Mutations in an antibody Fv against a YrhA family protein

The binder covers a patch of a YrhA family protein from Gammaproteobacteria where hydrophobic helical side chains lie beside polar and charged residues on loops and strands. All structures and binding outcomes here are computed predictions, and none comes from an assay.

Target sequence: MINDLIGKIRVTANRWGEVLEPEASKVELQGFTEKFKTKFGLEVPIQYEIFLKLVNGLEFNGLIIYGTKNSDNDPDASMLDIFEMNKIFNDSLMFNRLNVIAIGEDSSGLITYDKDTKKFQYRDRIGLDRVEQFSSFDEMLSVEIEKVI

Starting Fv: VH: DVQLQESGPSLVKPSQTLSLTCSVTGDSITSGFWSWIRKFPGNRLEYMGYVTKDGITYYNPSLKSRISITRDTSKNQYYLDLNSVTTEDTATYYCANQSYYYWGQGTLVTVSA VL: DIVLTQSPATLSVTPGNSVSLSCRASQSRSTVMHWYQQKSHESPRLLIKYTDERASGIPSRFRGRGRGTRFRLSINSVETEDFGMYFCQQVFLDYLTFGGGTKLEIK

This is the structural model for those sequences.
């Protein structure tokens, strides 16, 4: 399922002259898994790890899913990794009190992973109210990609 | 329709506390968050802070030692207190809702001896 | 702290011409931008939310765009009612910062 979704995006991006991020290497994933557990106290969601093995972070038509490392594909709008983005978001009292991990974003909202329930959520950007909840990364990714293709 | 109305004194002496009320109709302040913004002479806008539906506050760091935002949910009102004012606090003060679609008409507060 | 720099400070234009107003953020921090119009003796009016979405009732001649640190408000075929102050507002979760404003005036 994730393969098919990324495949559709890759075909569309290639038609417009854009190239998606390469997959994360085995070495990157091993380091990422250790850092993720250290920083967040949780295991990497399995389907998110599978996603990273296909594309190490995604930016497509305003949808962003964070990767294991910063990307400089666009020097005017660098994509930061999941750790840097969560450091930035945790400066916000509104975000900090929610006990979540930011996984991605678009112009209207944030995509979060709830540390307590292990569910994925789409939240309004201004108030962080939960708009939608998903039981898996793949379910979340399918819904969010459909908004932008 | 949501309406916001600022009220309070138009003149405050230096070193006193500036106190304003925002009265809200057409929506409940127990929903979303509710903001104070001010406009200085020379047309500069400054975001001052907000109070959430749960009573949690955010204050602009430049004001944090002097500002307090409180609410009374039974009156559907929220309040601004700014301590130790100086002439640099002379501004038009606005209240606004979470979406920023609805603003009060503004109230000019002059700080002078 | 993030600083928003709006340019130009004043923009003189003949009605019917098109203009572009600039807002630059000092850092890129998952920034989206709101834009406001304020005429003399009025409260700010929300024009553009979330960088490129027109607020309800805003004419299509107003367009927002940008990402990262660079944001613009375009007004195609300026009308006499469009003269006034324009402000950008950075929206970074609950940190909200305004730019210094651009005055749009008749040439």
């Amino acid at each position: 399922m994730i393969n098919d979704l990324i495949g559709k995006i890759r075909v569309t991006a290639n038609r417009w002259g854009e190239v998606l991020e390469p997959e994360a290497s085995k070495v990157e994933l091993q380091g990422f898994t250790e850092k993720f557990k250290t920083k967040f106290g949780l295991e990497v969601p399995i389907q998110y790890e599978i996603f990273l093995k296909l594309v190490n972070g995604l930016e497509f038509n305003g949808l962003i899913i964070y990767g294991t490392k910063n990307s400089d594909n666009d020097p005017d709008a660098s994509m930061l990794d999941i750790f840097e983005m969560n450091k930035i978001f945790n400066d916000s009292l509104m975000f900090n009190r929610l006990n979540v991990i930011a996984i991605g974003e678009d112009s209207s909202g944030l995509i979060t992973y709830d540390k307590d329930t292990k569910k994925f959520q789409y939240r309004d950007r201004i108030g962080l109210d939960r708009v939608e909840q998903f039981s898996s990364f793949d379910e979340m990714l399918s819904v969010e990609i459909e908004k932008v293709i | 329709d949501v309406q916001l109305q600022e009220s309070g004194p138009s003149l405050v002496k230096p070193s006193q506390t500036l106190s304003l009320t925002c009265s809200v109709t057409g929506d409940s302040i127990t929903s979303g968050f509710w903001s104070w913004i001010r406009k200085f002479p020379g047309n500069r806008l400054e975001y001052m802070g907000y109070v959430t539906k749960d009573g949690i506050t955010y204050y602009n760091p430049s004001l944090k030692s002097r500002i307090s935002i409180t609410r009374d949910t039974s009156k559907n009102q929220y309040y601004l207190d700014l301590n130790s004012v100086t002439t640099e606090d002379t501004a038009t003060y606005y209240c606004a809702n979470q979406s920023y679609y609805y603003w009060g008409q503004g109230t000019l507060v002059t700080v002078s001896a | 702290d993030i600083v928003l720099t709006q340019s130009p400070a004043t923009l003189s234009v003949t009605p019917g011409n098109s203009v572009s107003l600039s807002c630059r953020a000092s850092q890129s921090r998952s920034t989206v931008m709101h834009w406001y119009q304020q005429k003399s003796h009025e409260s700010p009016r929300l024009l553009i939310k979330y960088t490129d979405e027109r607020a309800s009732g805003i004419p299509s001649r107003f367009r927002g765009r940008g990402r990262g640190t660079r944001f613009r408000l375009s007004i195609n075929s300026v009308e006499t009612e469009d003269f006034g102050m324009y402000f950008c507002q950075q929206v970074f979760l609950d940190y909200l910062t305004f730019g210094g404003g651009t005055k749009l005036e008749i040439k």

Numbering runs sequentially along each chain, without an antibody numbering scheme. Each variant is built on and compared with the reference, the best design up to that point, which is initially the starting Fv.

VL D94L replaces a CDR-L3 aspartate that hydrogen bonds to and rests against target S92. For this variant, the interface is predicted to bind worse. No reliable pose emerges, possibly because leucine cannot supply the hydrogen bond.

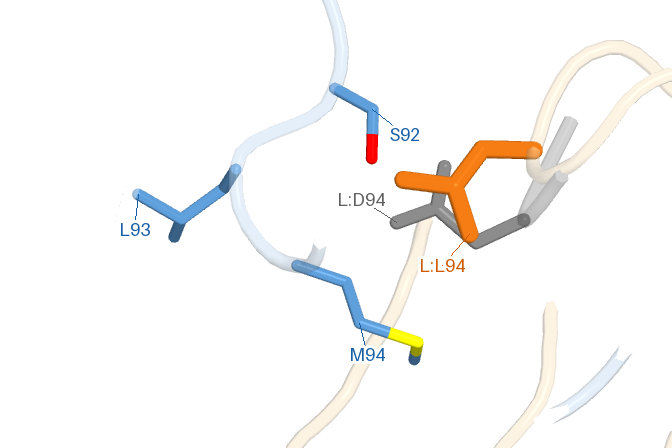
VL D94L near target S92, L93 and M94, with the old side chain gray, the new one orange and target residues blue. These views use one predicted model apiece and draw its polar contacts as dashes; some don't hold up in repeat predictions, and the text doesn't count them.

VH I56V shortens a CDR-H2 residue lying against target R97, and VL F92L removes a CDR-L3 ring that touches target F89. With the binder modified this way, its predicted affinity falls. The complex is too uncertain to show which mutation is responsible.

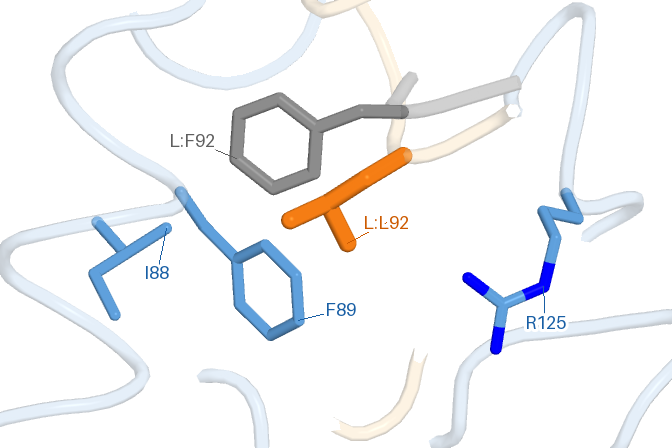
VL F92L beside target I88, F89 and R125.

VL D94F replaces the hydrogen bond partner of target S92, while VL Y95N changes a neighbor with no stable contact. Put simply, the pair is expected to make the binder stick less tightly. The model cannot place it reliably. As with leucine, a nonpolar residue at VL 94 may be the problem, though Y95N could contribute.

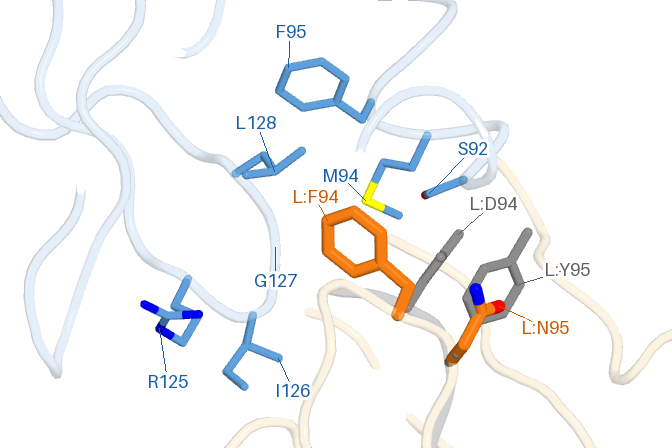
VL D94F and Y95N near target S92, M94, F95 and R125 to L128.

VL H34I changes a CDR-L1 residue that grazes target I126, and VL F92W enlarges the ring against target F89. With both introduced, computed affinity drops. No dependable pose remains, so crowding by tryptophan is only one possible explanation.

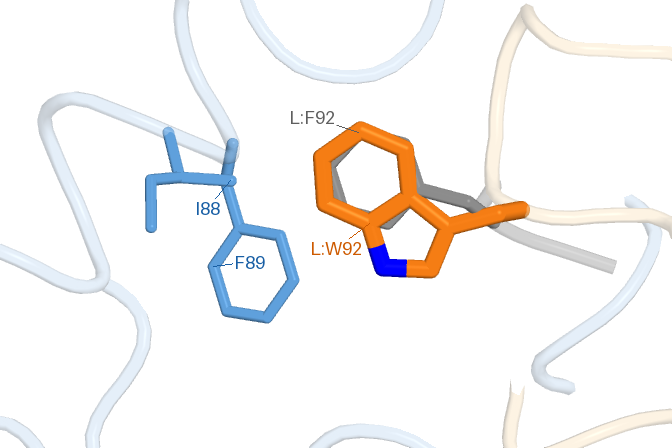
VL F92W beside target I88 and F89.

VL V32N alters the CDR-L1 valine against target S107 and R125, and VL L93T alters the leucine against target F89 and S92. In their presence, modelled binding appears diminished. The placement becomes uncertain, perhaps because both mutations put polar groups where hydrocarbon had packed.

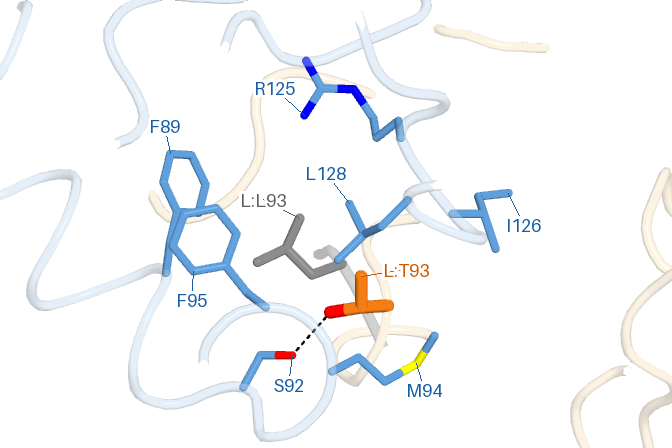
VL L93T with target F89, S92, F95 and nearby residues.

VH I56V returns at the contact with target R97, now paired with VL L93M at the contact with target F89 and S92. For this pair, predicted binding is about steady, and the reference is unchanged. Valine still touches R97, while methionine keeps the leucine's partners and also reaches target F95. The apparent tolerance of I56V suggests that VL F92L caused the earlier loss.

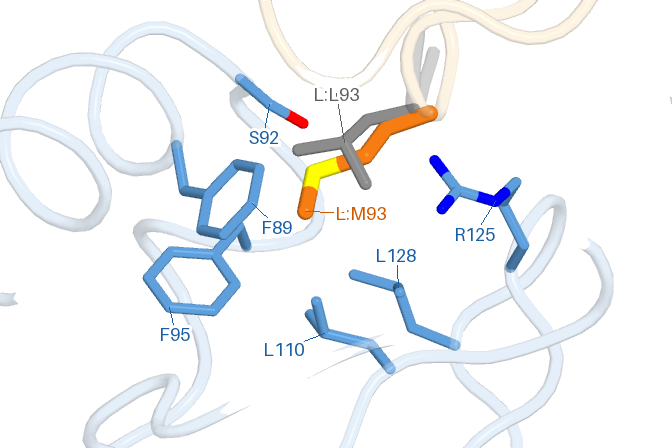
VL L93M with target F89, S92, F95 and nearby residues.

Three VL mutations come together: V32L at the contact with target S107 and R125, Y50T in CDR-L2 at the contact with target S108 and I126, and F92L at the contact with target F89. The resulting interface is predicted to bind worse. It has no trustworthy pose. Losing two aromatic rings could be costly, but the effects cannot be separated.

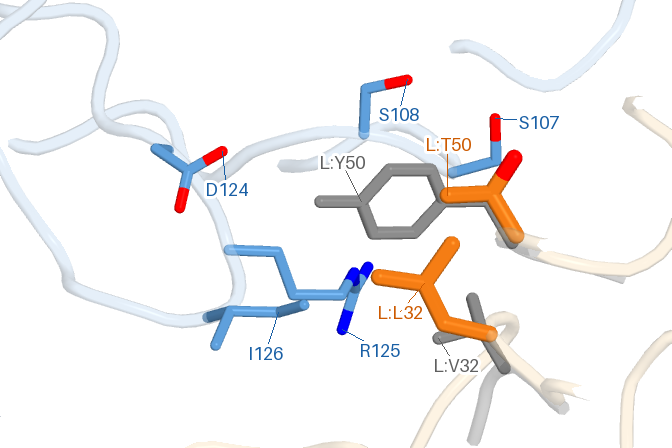
VL Y50T and V32L laid onto the earlier design's pose, near target S107, S108 and D124 to I126.

VH F33L replaces a CDR-H1 ring touching target M94, I126 and G127, and VL V32I enlarges the valine against target S107 and R125. Through these changes, the binder's expected affinity falls. The model settles on no clear arrangement, leaving both lost ring contact and added bulk as possible causes.

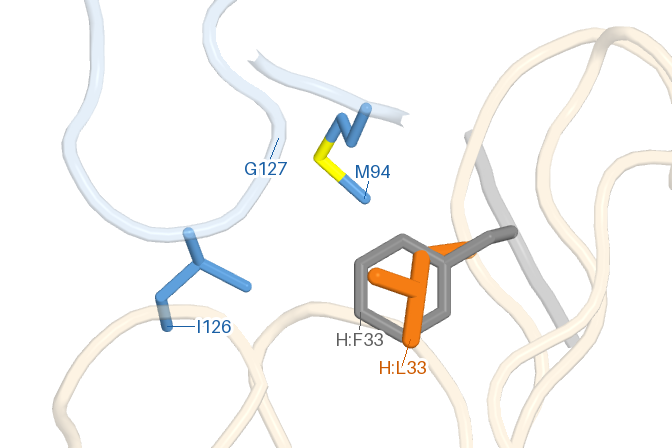
VH F33L near target M94, I126 and G127.

VH Q98K changes a CDR-H3 glutamine resting on target I126, and VL D94E lengthens the aspartate bonded to target S92. Together they make the binder stick far more tightly in the prediction, and this variant becomes the reference.

The lysine stays against I126 and hydrogen bonds to its backbone. The glutamate keeps the S92 bond, packs against target M94 and hydrogen bonds to the backbone of target L93 and M94. Its extra methylene plausibly brings the carboxylate within reach of those backbone amides, which leucine and phenylalanine side chains cannot bond to. Target M94 also trades VH F33 and Y50 for VH Y58 and VL L93, and VL Y50 leaves target I126. Neither mutation can be credited alone.

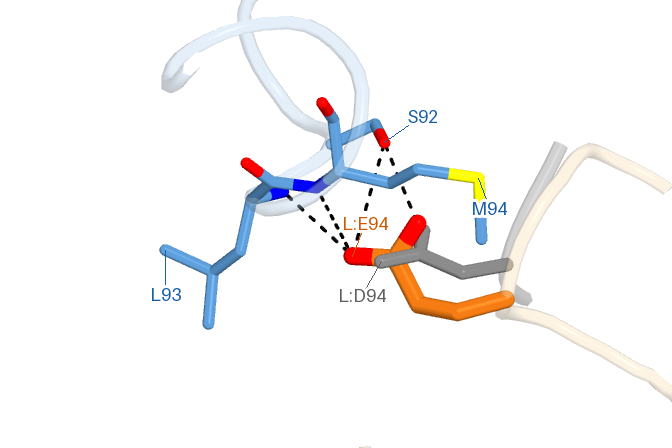
VL D94E with target S92, L93 and M94.

VH F33L, at a ring now touching target I126 and G127, is combined with VH I56Y and T57I, at CDR-H2 positions with no persistent contact in this reference. With the three introduced, predicted affinity rises, and all are carried forward.

VH Y56 lies against target R97, L33 keeps only I126, and I57 makes no lasting contact. VH Y50 regains target M94 as VL L93 leaves it. VH K98 gives up its packing on I126 and forms salt bridges with target D124 and D129, while VH K53 loses its bridge to D129. An aromatic face suits arginine and lysine suits the aspartates, so either could explain the gain. F33L is evidently acceptable in this setting.

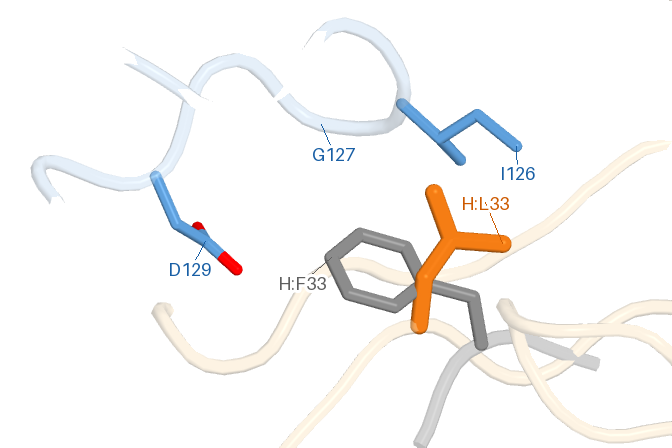
VH F33L near target I126, G127 and D129.

VH Y58R replaces a tyrosine that covers target L93, M94 and R97 and hydrogen bonds to R97. It comes with VL Y95G, at a residue just brushing target D91. In their presence, computed binding appears greatly diminished. No convincing pose is found. Arginine may repel R97, and glycine may loosen CDR-L3.

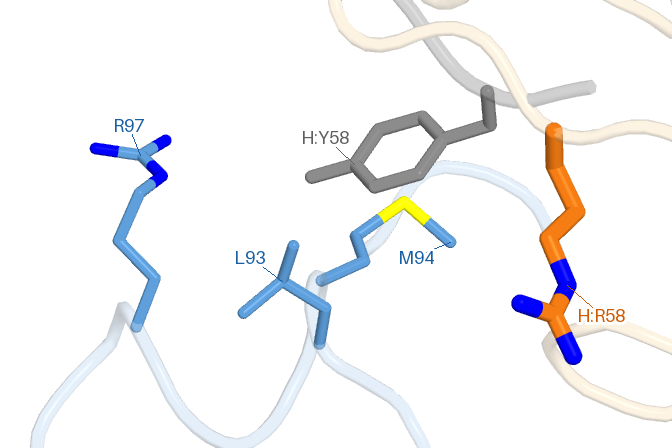
VH Y58R near target L93, M94 and R97.

VH Y50L, Y56Q and Y58V replace the tyrosines that respectively touch target M94, target R97, and both of these plus target L93. For this set, predicted binding is much lower. L50 has no stable partner, Q56 only skims R97, and V58 retains just M94. The VH K98 salt bridges also disappear, as does the contact of VL R29 with target L80. The smaller side chains probably cannot cover the surface that the rings did.

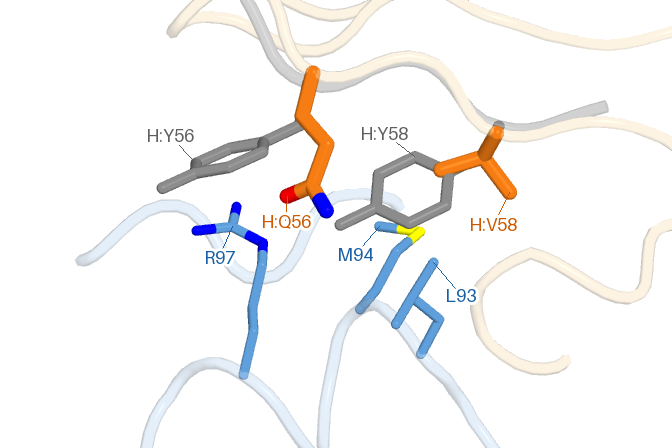
VH Y58V and Y56Q near target L93, M94 and R97.

VH T52D adds charge at a CDR-H2 position with no regular contact. Alongside it, VL R29V shortens a CDR-L1 residue lying across target L80, M85 and I88, and VL V32A trims the contact with target S107 and R125. This variant's interface is predicted to bind far worse. Its pose is unresolved, though lost packing in CDR-L1 is a reasonable suspect.

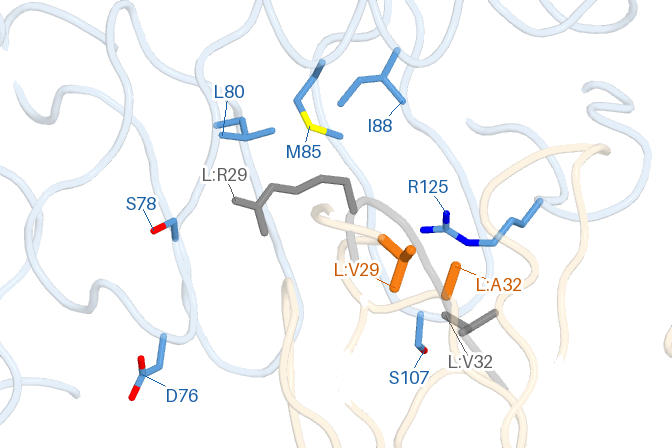
VL R29V and V32A near target L80, M85, I88, S107 and R125.

VH K53M changes a lysine touching target D129. VL S30Q replaces a serine that meets target F89 and hydrogen bonds to target E105 and R125. VL Y50F takes the hydroxyl from a ring that lies on target S107, S108 and R125 and hydrogen bonds to target D124. So modified, the binder's predicted affinity falls sharply.

M53 still touches D129, and F50 keeps its packing and adds target I126, but the D124 bond is gone and Q30 has no stable contact. VL V91 gains R125, while VL R29 loses target M85. Since much of the packing survives, the missing hydrogen bonds are the likelier cause.

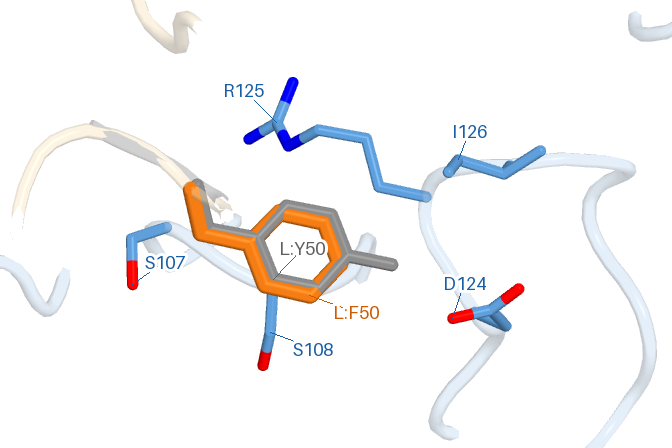
VL Y50F with target S107, S108 and D124 to I126.

VH Y56P replaces the ring against target R97. Put simply, it is expected to make the binder stick far less tightly. The model yields no credible complex. Because isoleucine and valine both allowed a pose in earlier designs, proline may be distorting CDR-H2 as well as removing the ring.

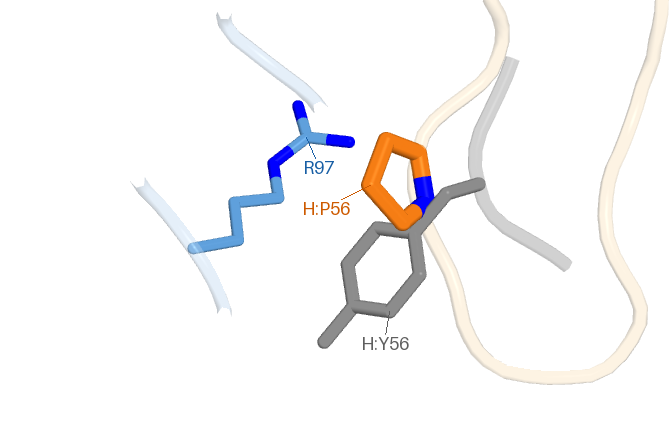
VH Y56P laid onto the earlier design's pose, beside target R97.

VL A55L enlarges a CDR-L2 residue with no sustained target contact. With it introduced, computed affinity rises, and the variant becomes the reference. The leucine makes no steady contact either. VL Y50 regains target I126, while VL F92 leaves target F89 and framework residue VL R67 loses its salt bridge to target E59. These contacts do not explain the gain, which may be indirect.

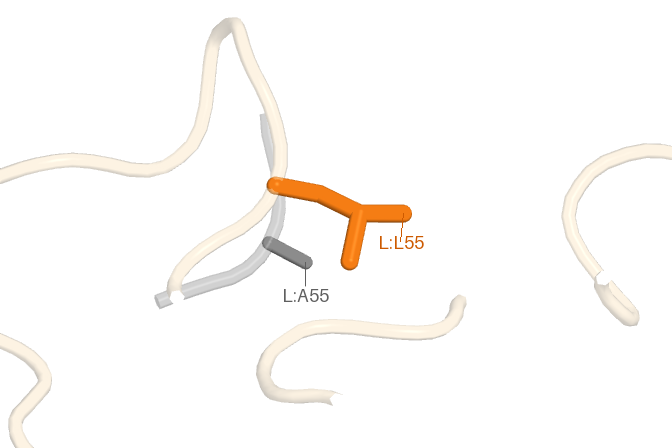
VL A55L, with no target residue close enough to be drawn.

VH T52D, at a position still without a regular partner, is paired with VL V91I, which enlarges a CDR-L3 valine against target I126. In their presence, predicted binding appears diminished. D52 forms a salt bridge with target R97, VL F92 regains target F89 and VL L93 reaches target L128, but I91 only grazes target R125 and I126. Isoleucine may fit poorly, or the bridge may not repay the cost of taking aspartate out of water.

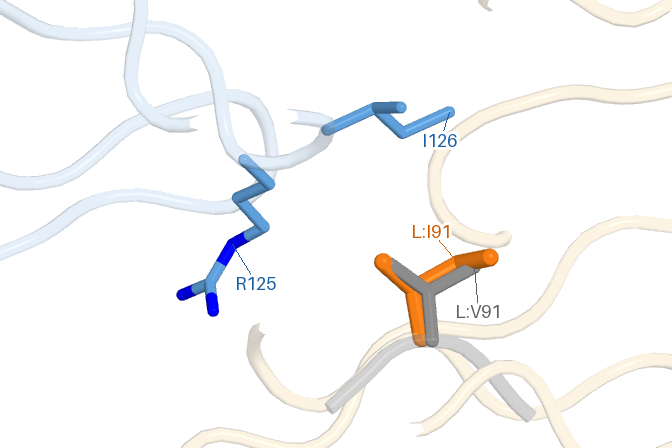
VL V91I beside target R125 and I126.

The best design carries VH F33L, I56Y, T57I and Q98K with VL A55L and D94E. It has a confidently modelled interface and is predicted to bind far better than the start.

Final Fv: VH: DVQLQESGPSLVKPSQTLSLTCSVTGDSITSGLWSWIRKFPGNRLEYMGYVTKDGYIYYNPSLKSRISITRDTSKNQYYLDLNSVTTEDTATYYCANKSYYYWGQGTLVTVSA VL: DIVLTQSPATLSVTPGNSVSLSCRASQSRSTVMHWYQQKSHESPRLLIKYTDERLSGIPSRFRGRGRGTRFRLSINSVETEDFGMYFCQQVFLEYLTFGGGTKLEIK

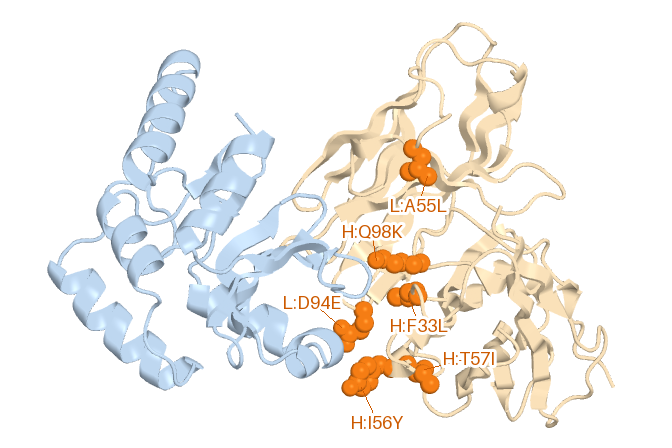
The whole final complex, with the target pale blue, the binder pale orange and side chains that differ from the start as orange spheres.

Against this target, the predictions favor tyrosines at VH 50, 56 and 58 to cover target L93, M94 and R97. They favor glutamate at VL 94, bonding to target S92 and the adjoining backbone, together with lysine at VH 98, which pairs with target D129 in the final model. Serine at VL 30 and tyrosine at VL 50 supply hydrogen bonds to target E105, R125 and D124.

Around these, the preferred packing comes from VL R29 and F92 near target I88, leucine or methionine at VL 93 against target F89, and valines at VL 32 and 91 against target R125 and I126. Leucine at VL 55 helps without a steady contact.

The predictions argue against a nonpolar residue at VL 94 and proline at VH 56. They also discourage stripping the CDR-H2 rings, removing the VL 30 and 50 hydroxyls, and replacing VL V32 or F92, although that evidence comes only from combined mutations.